Tuning a minibinder against a DUF3298 domain-containing protein

The starting design is a 68-residue, three-helix minibinder, and its target is a DUF3298 domain-containing protein.

Target: MRNLEFEIHPFDQAFYIESLLKKTHSVLNDAKSLNKFWMKRNYHCKNDDMILDLFENIILNAGGVSRFFWPSSKKVHYKIRGKKLREVYEINDSNVLKNRDMRNHIEHFDEKLDDFLKEFSTWKVTRKYVGPLTFVDDNRTFFRAYFYDKDIFKIFNVEYEMEPIIAEIRRIHEILLQQQKNGSRF

Starting design: MSEEEKEVFDNFRPIFDRVAEKLGPEGRKELEEIFSEFLKEVKDSLKDPNMNVQARMAKYFRKFFERQ

Predicted structure:
């Protein structure tokens, strides 16, 4: 009889570690590229797309990591895998990565866009903005924005405070690196 | 000032100037003090690969706006 509680087989553990490392590495590389934009080059508002693309890519990959911990499928073995991985990386239900909008960004971008356009009048939507939130009118809707006085990235009118997300990805990344050095085992 | 430090200044000056355009003389003076503090922190961390520059920028803008 197959038991609903199981451990992740040692050979399978290496695949989870490698797959998660790829995504956490991508997030941290994009964070490094953002630092380069702010520090090493004379960037103007015409570079807003590049900045917003990097933030969006961070959310995409952080959402990919989130789905290993909170799978969308109702099947029991996916949920058990999510629970086991959360235990390995010391992740509880108050974790910043527990975010449905972030998890759904990858697979449902087209549907998210459809829903956004249905909910908001396009003539009232600012397509892109990088600047302080403090100077924005209260009722402005944004397709993509970064508010550098708040460290908030906004896409489809959903807000993400970026530092906690990047910091948590970095924490998980360091555990993953240690596991890789120890033979790719939990 | 090194070339690397000059680049940091040149990259952030327009961002802080855009905020300054919305301020009176007292606010501009205070913002210049905040900008100087921010630049010092960033310059002290130029070699830190884990530096989160946008989080630092948000920290100093938050500090400024809370005092207005």
């Amino acid at each position: 009889m197959r038991n609903l509680e199981f451990e992740i087989h040692p050979f399978d553990q290496a695949f989870y570690i490698e797959s998660l490392l790829k995504k956490t590495h991508s997030v941290l590389n994009d964070a490094k590229s953002l630092n380069k934009f702010w520090m090493k080059r004379n960037y103007h508002c015409k570079n807003d797309d590049m900045i917003l693309d990097l933030f969006e890519n961070i959310i995409l990959n952080a959402g990919g990591v989130s789905r290993f911990f909170w799978p969308s499928s109702k099947k029991v073995h996916y949920k058990i895998r999510g629970k086991k991985l959360r235990e390995v990386y010391e992740i509880n239900d108050s974790n910043v990565l527990k975010n449905r909008d972030m998890r759904n960004h990858i697979e449902h971008f087209d549907e998210k866009l459809d829903d956004f356009l249905k909910e908001f009048s396009t003539w009232k939507v600012t397509r892109k903005y990088v600047g302080p939130l403090t100077f924005v009118d209260d009722n402005r809707t944004f397709f993509r924005a970064y508010f550098y006085d708040k460290d908030i990235f906004k896409i489809f009118n959903v807000e993400y405070e970026m530092e906690p997300i990047i910091a948590e990805i970095r924490r998980i990344h360091e555990i993953l690196l240690q596991q890789q050095k120890n033979g790719s085992r939990f | 000032m090194s070339e690397e430090e000059k680049e940091v200044f040149d990259n952030f000056r327009p961002i802080f100037d855009r905020v300054a355009e919305k301020l009176g003389p007292e606010g501009r003076k205070e913002l210049e003090e905040i900008f100087s503090e921010f630049l010092k922190e960033v310059k002290d961390s130029l070699k830190d690969p884990n530096m989160n520059v946008q989080a630092r920028m948000a920290k100093y803008f938050r500090k400024f706006f809370e005092r207005q």

Helices 1 and 3 form most of the binding face. The binder's Phe12, Ile15, Val53, Gln54 and Met57 gather around the target's Trp38, Met39 and Tyr148. To either side, binder Asn50 meets target Arg170, and binder Phe65 lies against target Phe135. All structures and outcomes here are computed rather than measured, so real binding may differ. Each mutant is built on the baseline, the best design so far.

1. For Asn50 to Asp, the model predicts essentially unaltered binding. This loop residue trades a hydrogen bond with target Arg170 for a salt bridge, apparently an even exchange, so Asn stays.

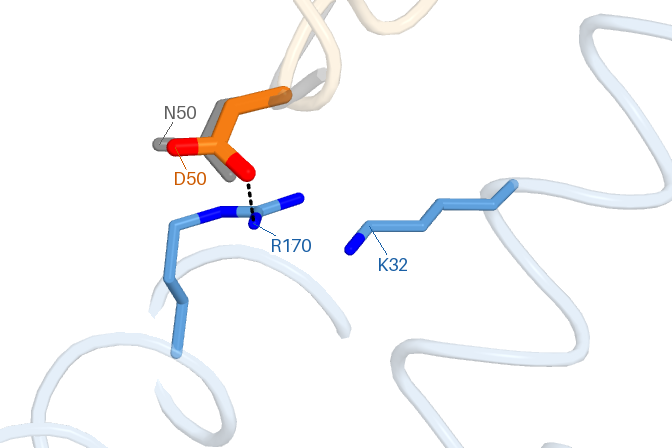
Asn50 to Asp, with the old side chain gray, the new one orange, and target Lys32 and Arg170 blue. In every panel, a dashed line is a polar contact in that particular model; the text counts only contacts that most of the models share.

2. If we swap Ile15 to Pro, we can expect steady binding. Ile rests on target Trp38 and Tyr148, whereas Pro only grazes target Val130 and Tyr148. New contacts, from binder Phe16 to target Tyr148 and binder Val19 to target Pro132, may compensate. The baseline stands.

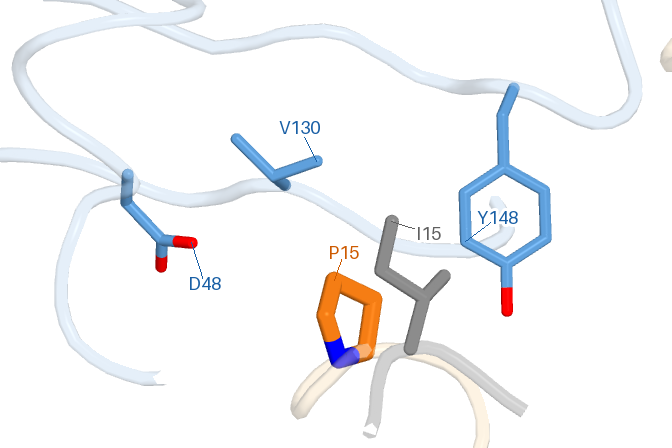
Ile15 to Pro near target Asp48, Val130 and Tyr148, with the old binder overlaid on the new pose.

3. Where we swap Asn50 to Ser, predicted affinity is preserved. Ser still touches target Arg170 but loses the hydrogen bond, suggesting that bond matters little. The swap is not kept.

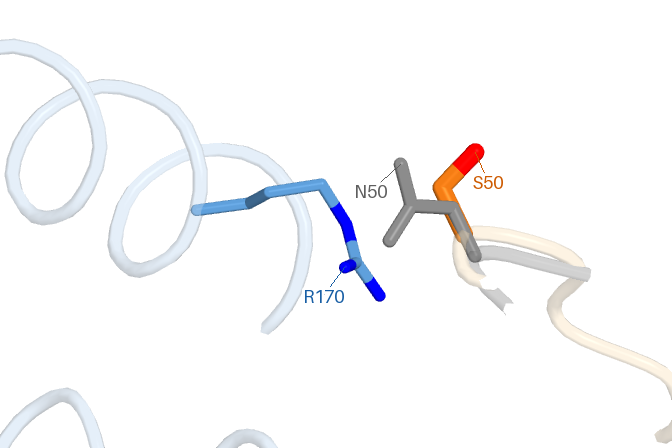
Asn50 to Ser beside target Arg170.

4. With Glu4 to Asp, Phe12 to Glu, Phe61 to Ile and Phe65 to Trp, the modelled hold is far looser than the baseline's. No reliable pose emerges, and the mutant is dropped. Putting a charge where Phe12 met the target's hydrophobic Trp38 and Met39 is one plausible cause.

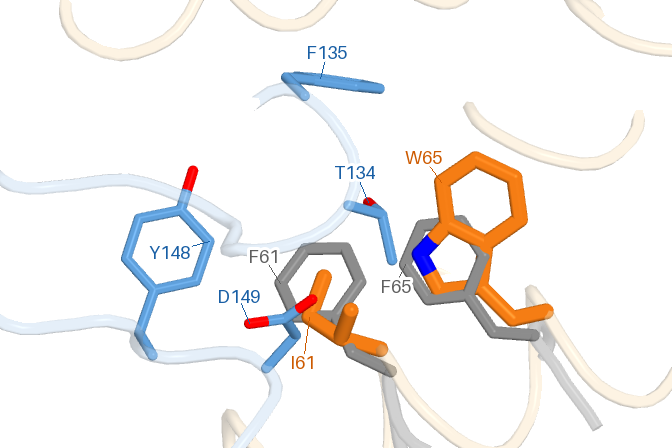
Phe65 to Trp and Phe61 to Ile, with target Thr134, Phe135, Tyr148 and Asp149.

5. In the prediction, Phe65 to Glu appears to boost binding. The ring on helix 3 lay against target Thr134, Phe135 and Asp149. Glu instead hydrogen-bonds to Thr134 and forms a salt bridge with target Lys150, which probably outweighs repulsion from nearby Asp149. This becomes the baseline.

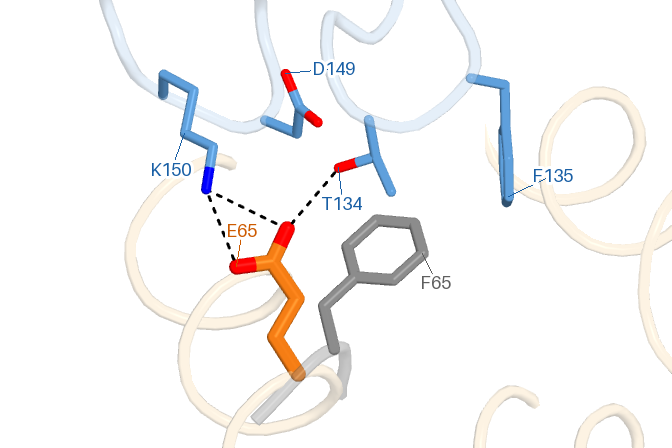
Phe65 to Glu among target Thr134, Phe135, Asp149 and Lys150.

6. Next to the baseline, the mutant with Lys22 to Tyr, Leu46 to Ile, Met51 to Glu and Met57 to Trp is predicted to bind far worse. Its placement is uncertain, and it is discarded. Flexible Met57 fitted against target Trp38 and Tyr148, where a bulky Trp may lack room, though the other swaps could share the blame.

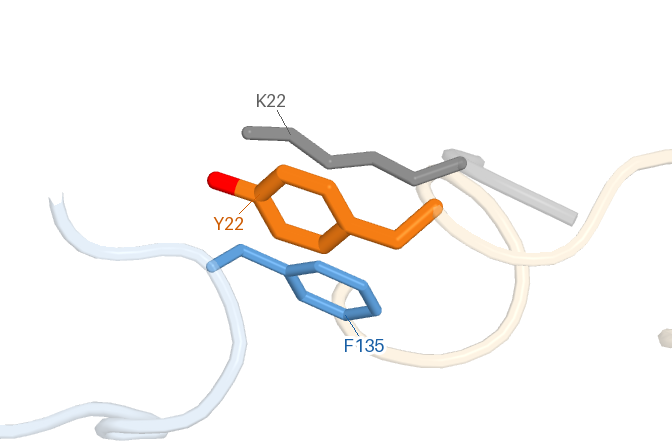
Lys22 to Tyr beside target Phe135, with the mutant overlaid on the earlier pose.

7. For Lys22 to Tyr, Asn50 to Tyr and Asn52 to Lys, the model predicts severely impaired binding, with no trustworthy pose. Lys22 rested on target Phe135, Asn50 bonded to target Arg170, and Asn52 skimmed target Asn35, Glu163 and Ile166. Larger residues might crowd these sites. None is kept.

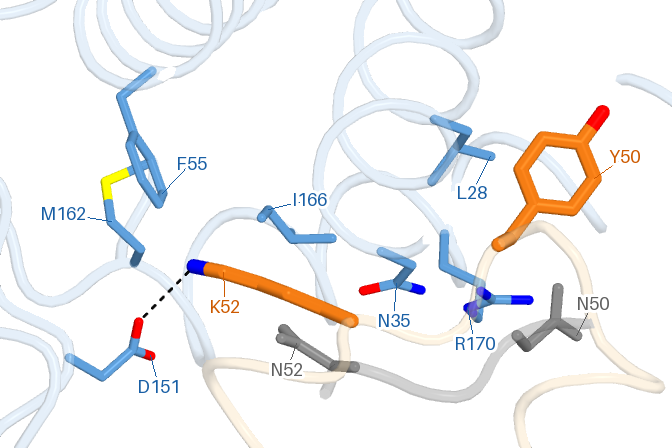
Asn50 to Tyr and Asn52 to Lys, with target residues including Asn35, Ile166 and Arg170.

8. If we introduce Val42 to Leu, Phe61 to Arg and Glu65 to Asp, we can expect much looser binding. The model cannot place this mutant confidently, and the baseline stays. Arg may poorly replace the ring that lay on target Tyr148, and the shorter Asp may miss Glu65's partners.

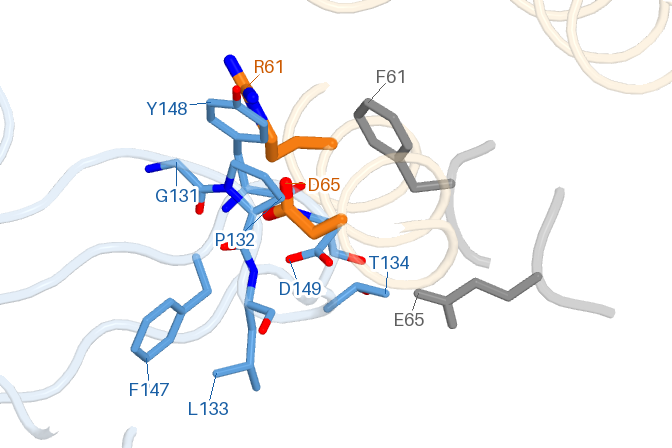
Phe61 to Arg and Glu65 to Asp, overlaid on the earlier pose near target Thr134, Tyr148 and Asp149.

9. Where we swap Phe12 to Met, Asn50 to Asp, Met51 to Leu and Gln54 to Phe, predicted affinity falls sharply. Met12 lacks Phe's contact with target Met39. Phe54 reaches target Leu34 and Ile51 but loses Gln's hydrogen bond to target Trp38, while binder Asn11 loses bonds to the backbone of target Met39 and Arg41. These losses may outweigh the added packing, and the swaps are dropped.

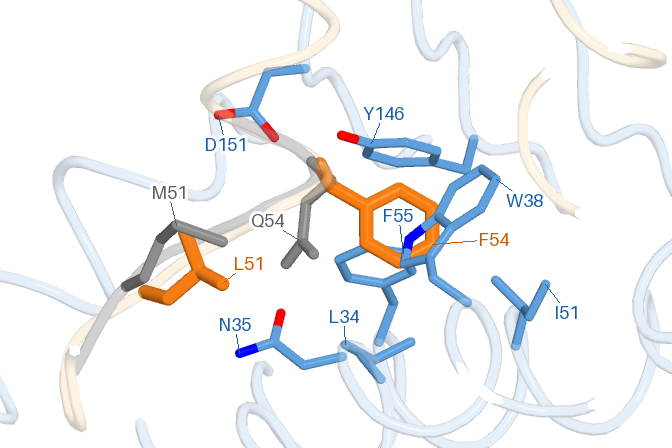
Gln54 to Phe and Met51 to Leu, with target residues including Leu34, Asn35, Trp38 and Phe55.

10. With Asn52 to Ser, Val53 to Met and Ala55 to Ser, the computed hold is far looser than the baseline's. Yet Ser52 gains a hydrogen bond to target Glu163, Ser55 still touches that residue, and Met53 keeps Val's contacts with target Asn35, Trp38 and Met39. The contacts do not explain the loss. The baseline remains.

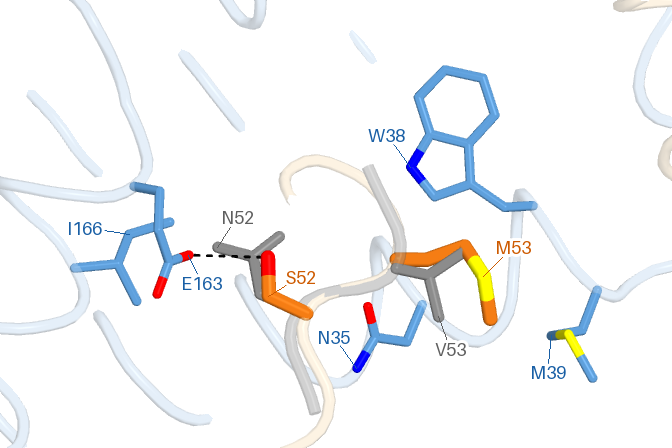
Val53 to Met and Asn52 to Ser, with target Asn35, Trp38, Met39, Glu163 and Ile166.

11. In the prediction, Asn11 to Asp, Ile15 to Leu and Leu23 to Val appear to compromise binding badly, leaving no dependable pose. Asn11 hydrogen-bonded to the backbone of target Met39, Lys40 and Arg41. Asp lacks the amide's hydrogen-bond donor, which may contribute. The mutant is set aside.

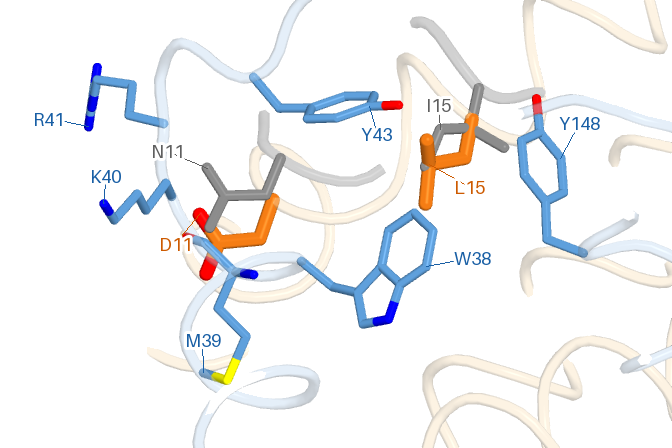
Asn11 to Asp and Ile15 to Leu, with target residues including Trp38, Met39, Arg41 and Tyr148.

12. Next to the baseline, the mutant with Phe12 to Val, Ile15 to Phe and Asn50 to Ile is predicted to bind far worse. It has no convincing pose and is not kept. Shrinking one helix 1 residue while enlarging another may spoil their shared fit around target Trp38.

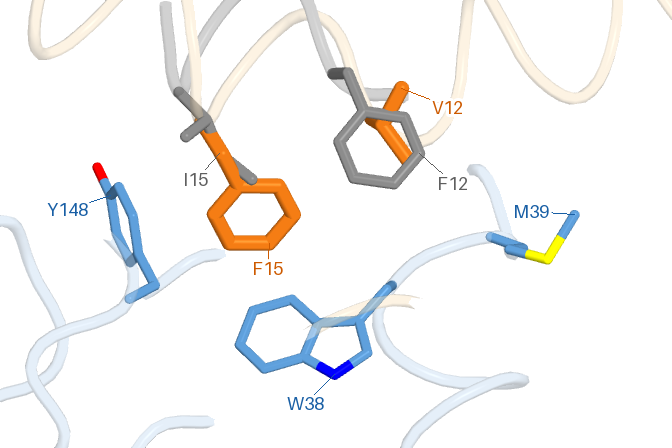
Ile15 to Phe and Phe12 to Val, with target Trp38, Met39 and Tyr148.

13. For Phe12 to Leu, Ile15 to Pro and Glu66 to Ala, the model predicts improved binding. Leu12 preserves the hydrophobic contact with target Trp38 and Met39. Pro15 now keeps Ile's partners and adds a backbone hydrogen bond to target Tyr148, although binder Gln54 loses its bond to Trp38. Position 66 has no lasting target contact either way. Pro alone was neutral earlier, so the gain may depend on its companions. All three enter the baseline.

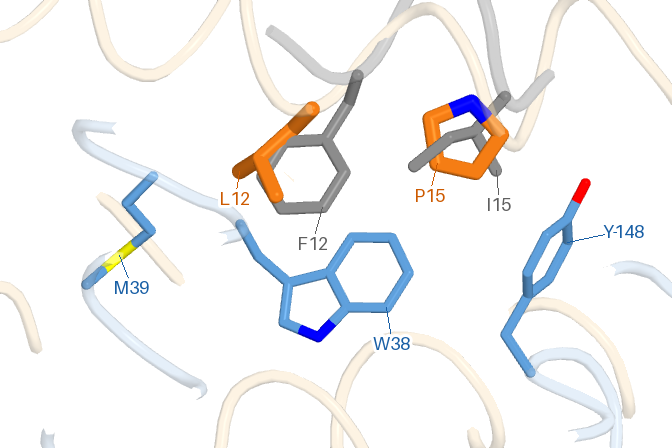
Ile15 to Pro and Phe12 to Leu, with target Trp38, Met39 and Tyr148.

14. If we swap Arg18 to Glu, we can expect steady binding. On helix 1, Arg bonded to the backbone of target Val130 and leaned on target Pro132. Glu bonds to target Tyr43 and Tyr148 instead, seemingly a fair trade. Arg stays.

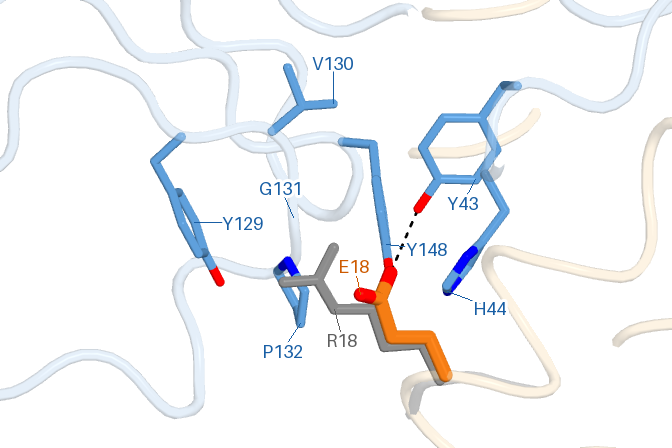
Arg18 to Glu, with target residues including Tyr43, Val130, Pro132 and Tyr148.

15. Where we swap Val8 to Ile, Lys22 to His, Asn50 to Ala and Met51 to Leu, predicted affinity climbs. Ile8 and His22 stay against target Met39 and Phe135, respectively. Ala50 loses the hydrogen bond to target Arg170, but binder Pro49's backbone picks one up. Leu51 keeps its backbone bond to target Asn35 and leaves Met39, where binder Leu46 now settles. A better-seated loop may explain the gain, though no swap is isolated. All four are kept.

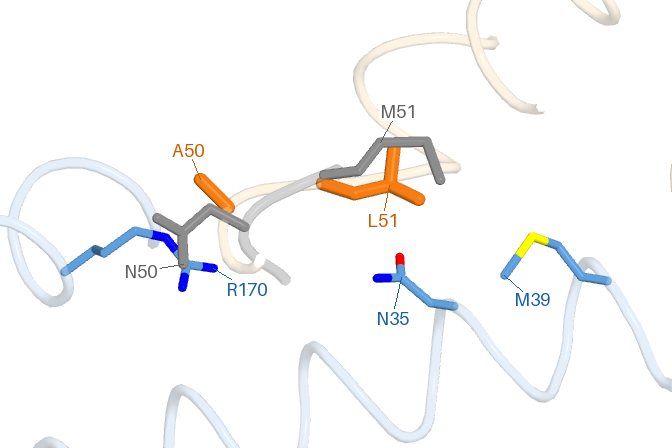
Met51 to Leu and Asn50 to Ala, with target Asn35, Met39 and Arg170.

The best design combines mutants 5, 13 and 15. It is predicted to bind far better than the start, with a confidently modelled interface.

Final design: MSEEEKEIFDNLRPPFDRVAEHLGPEGRKELEEIFSEFLKEVKDSLKDPALNVQARMAKYFRKFEARQ

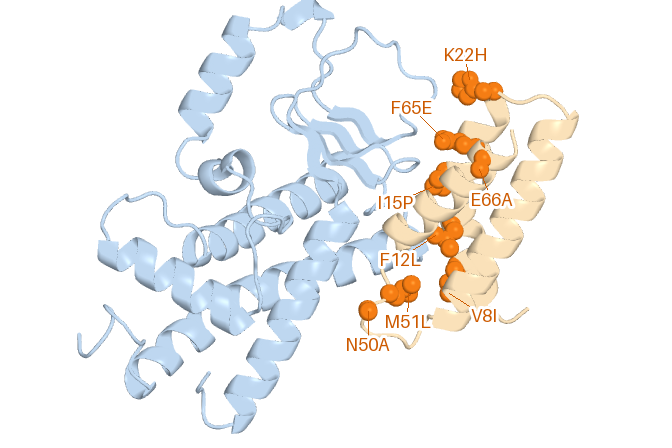
The final complex, with the target pale blue, the binder pale orange and changed side chains as orange spheres.

The predictions favor hydrophobic cover for target Trp38, Met39 and Tyr148, supplied by binder Ile8, Leu12, Pro15, Val53, Met57 and Phe61. Around it they favor polar partners: binder Asn11 for the target backbone, Gln54 for target Trp38, and Glu65 for target Thr134 and Lys150. Glu65 is the only swap shown to help on its own. Binder position 18 accepts Arg or Glu, and position 50 accepts several small residues.

The predictions argue for caution with charge at binder positions 11, 12 and 61, and with extra bulk at 50, 53, 54 and 57. Those warnings are tentative, because each comes from mutants carrying several swaps.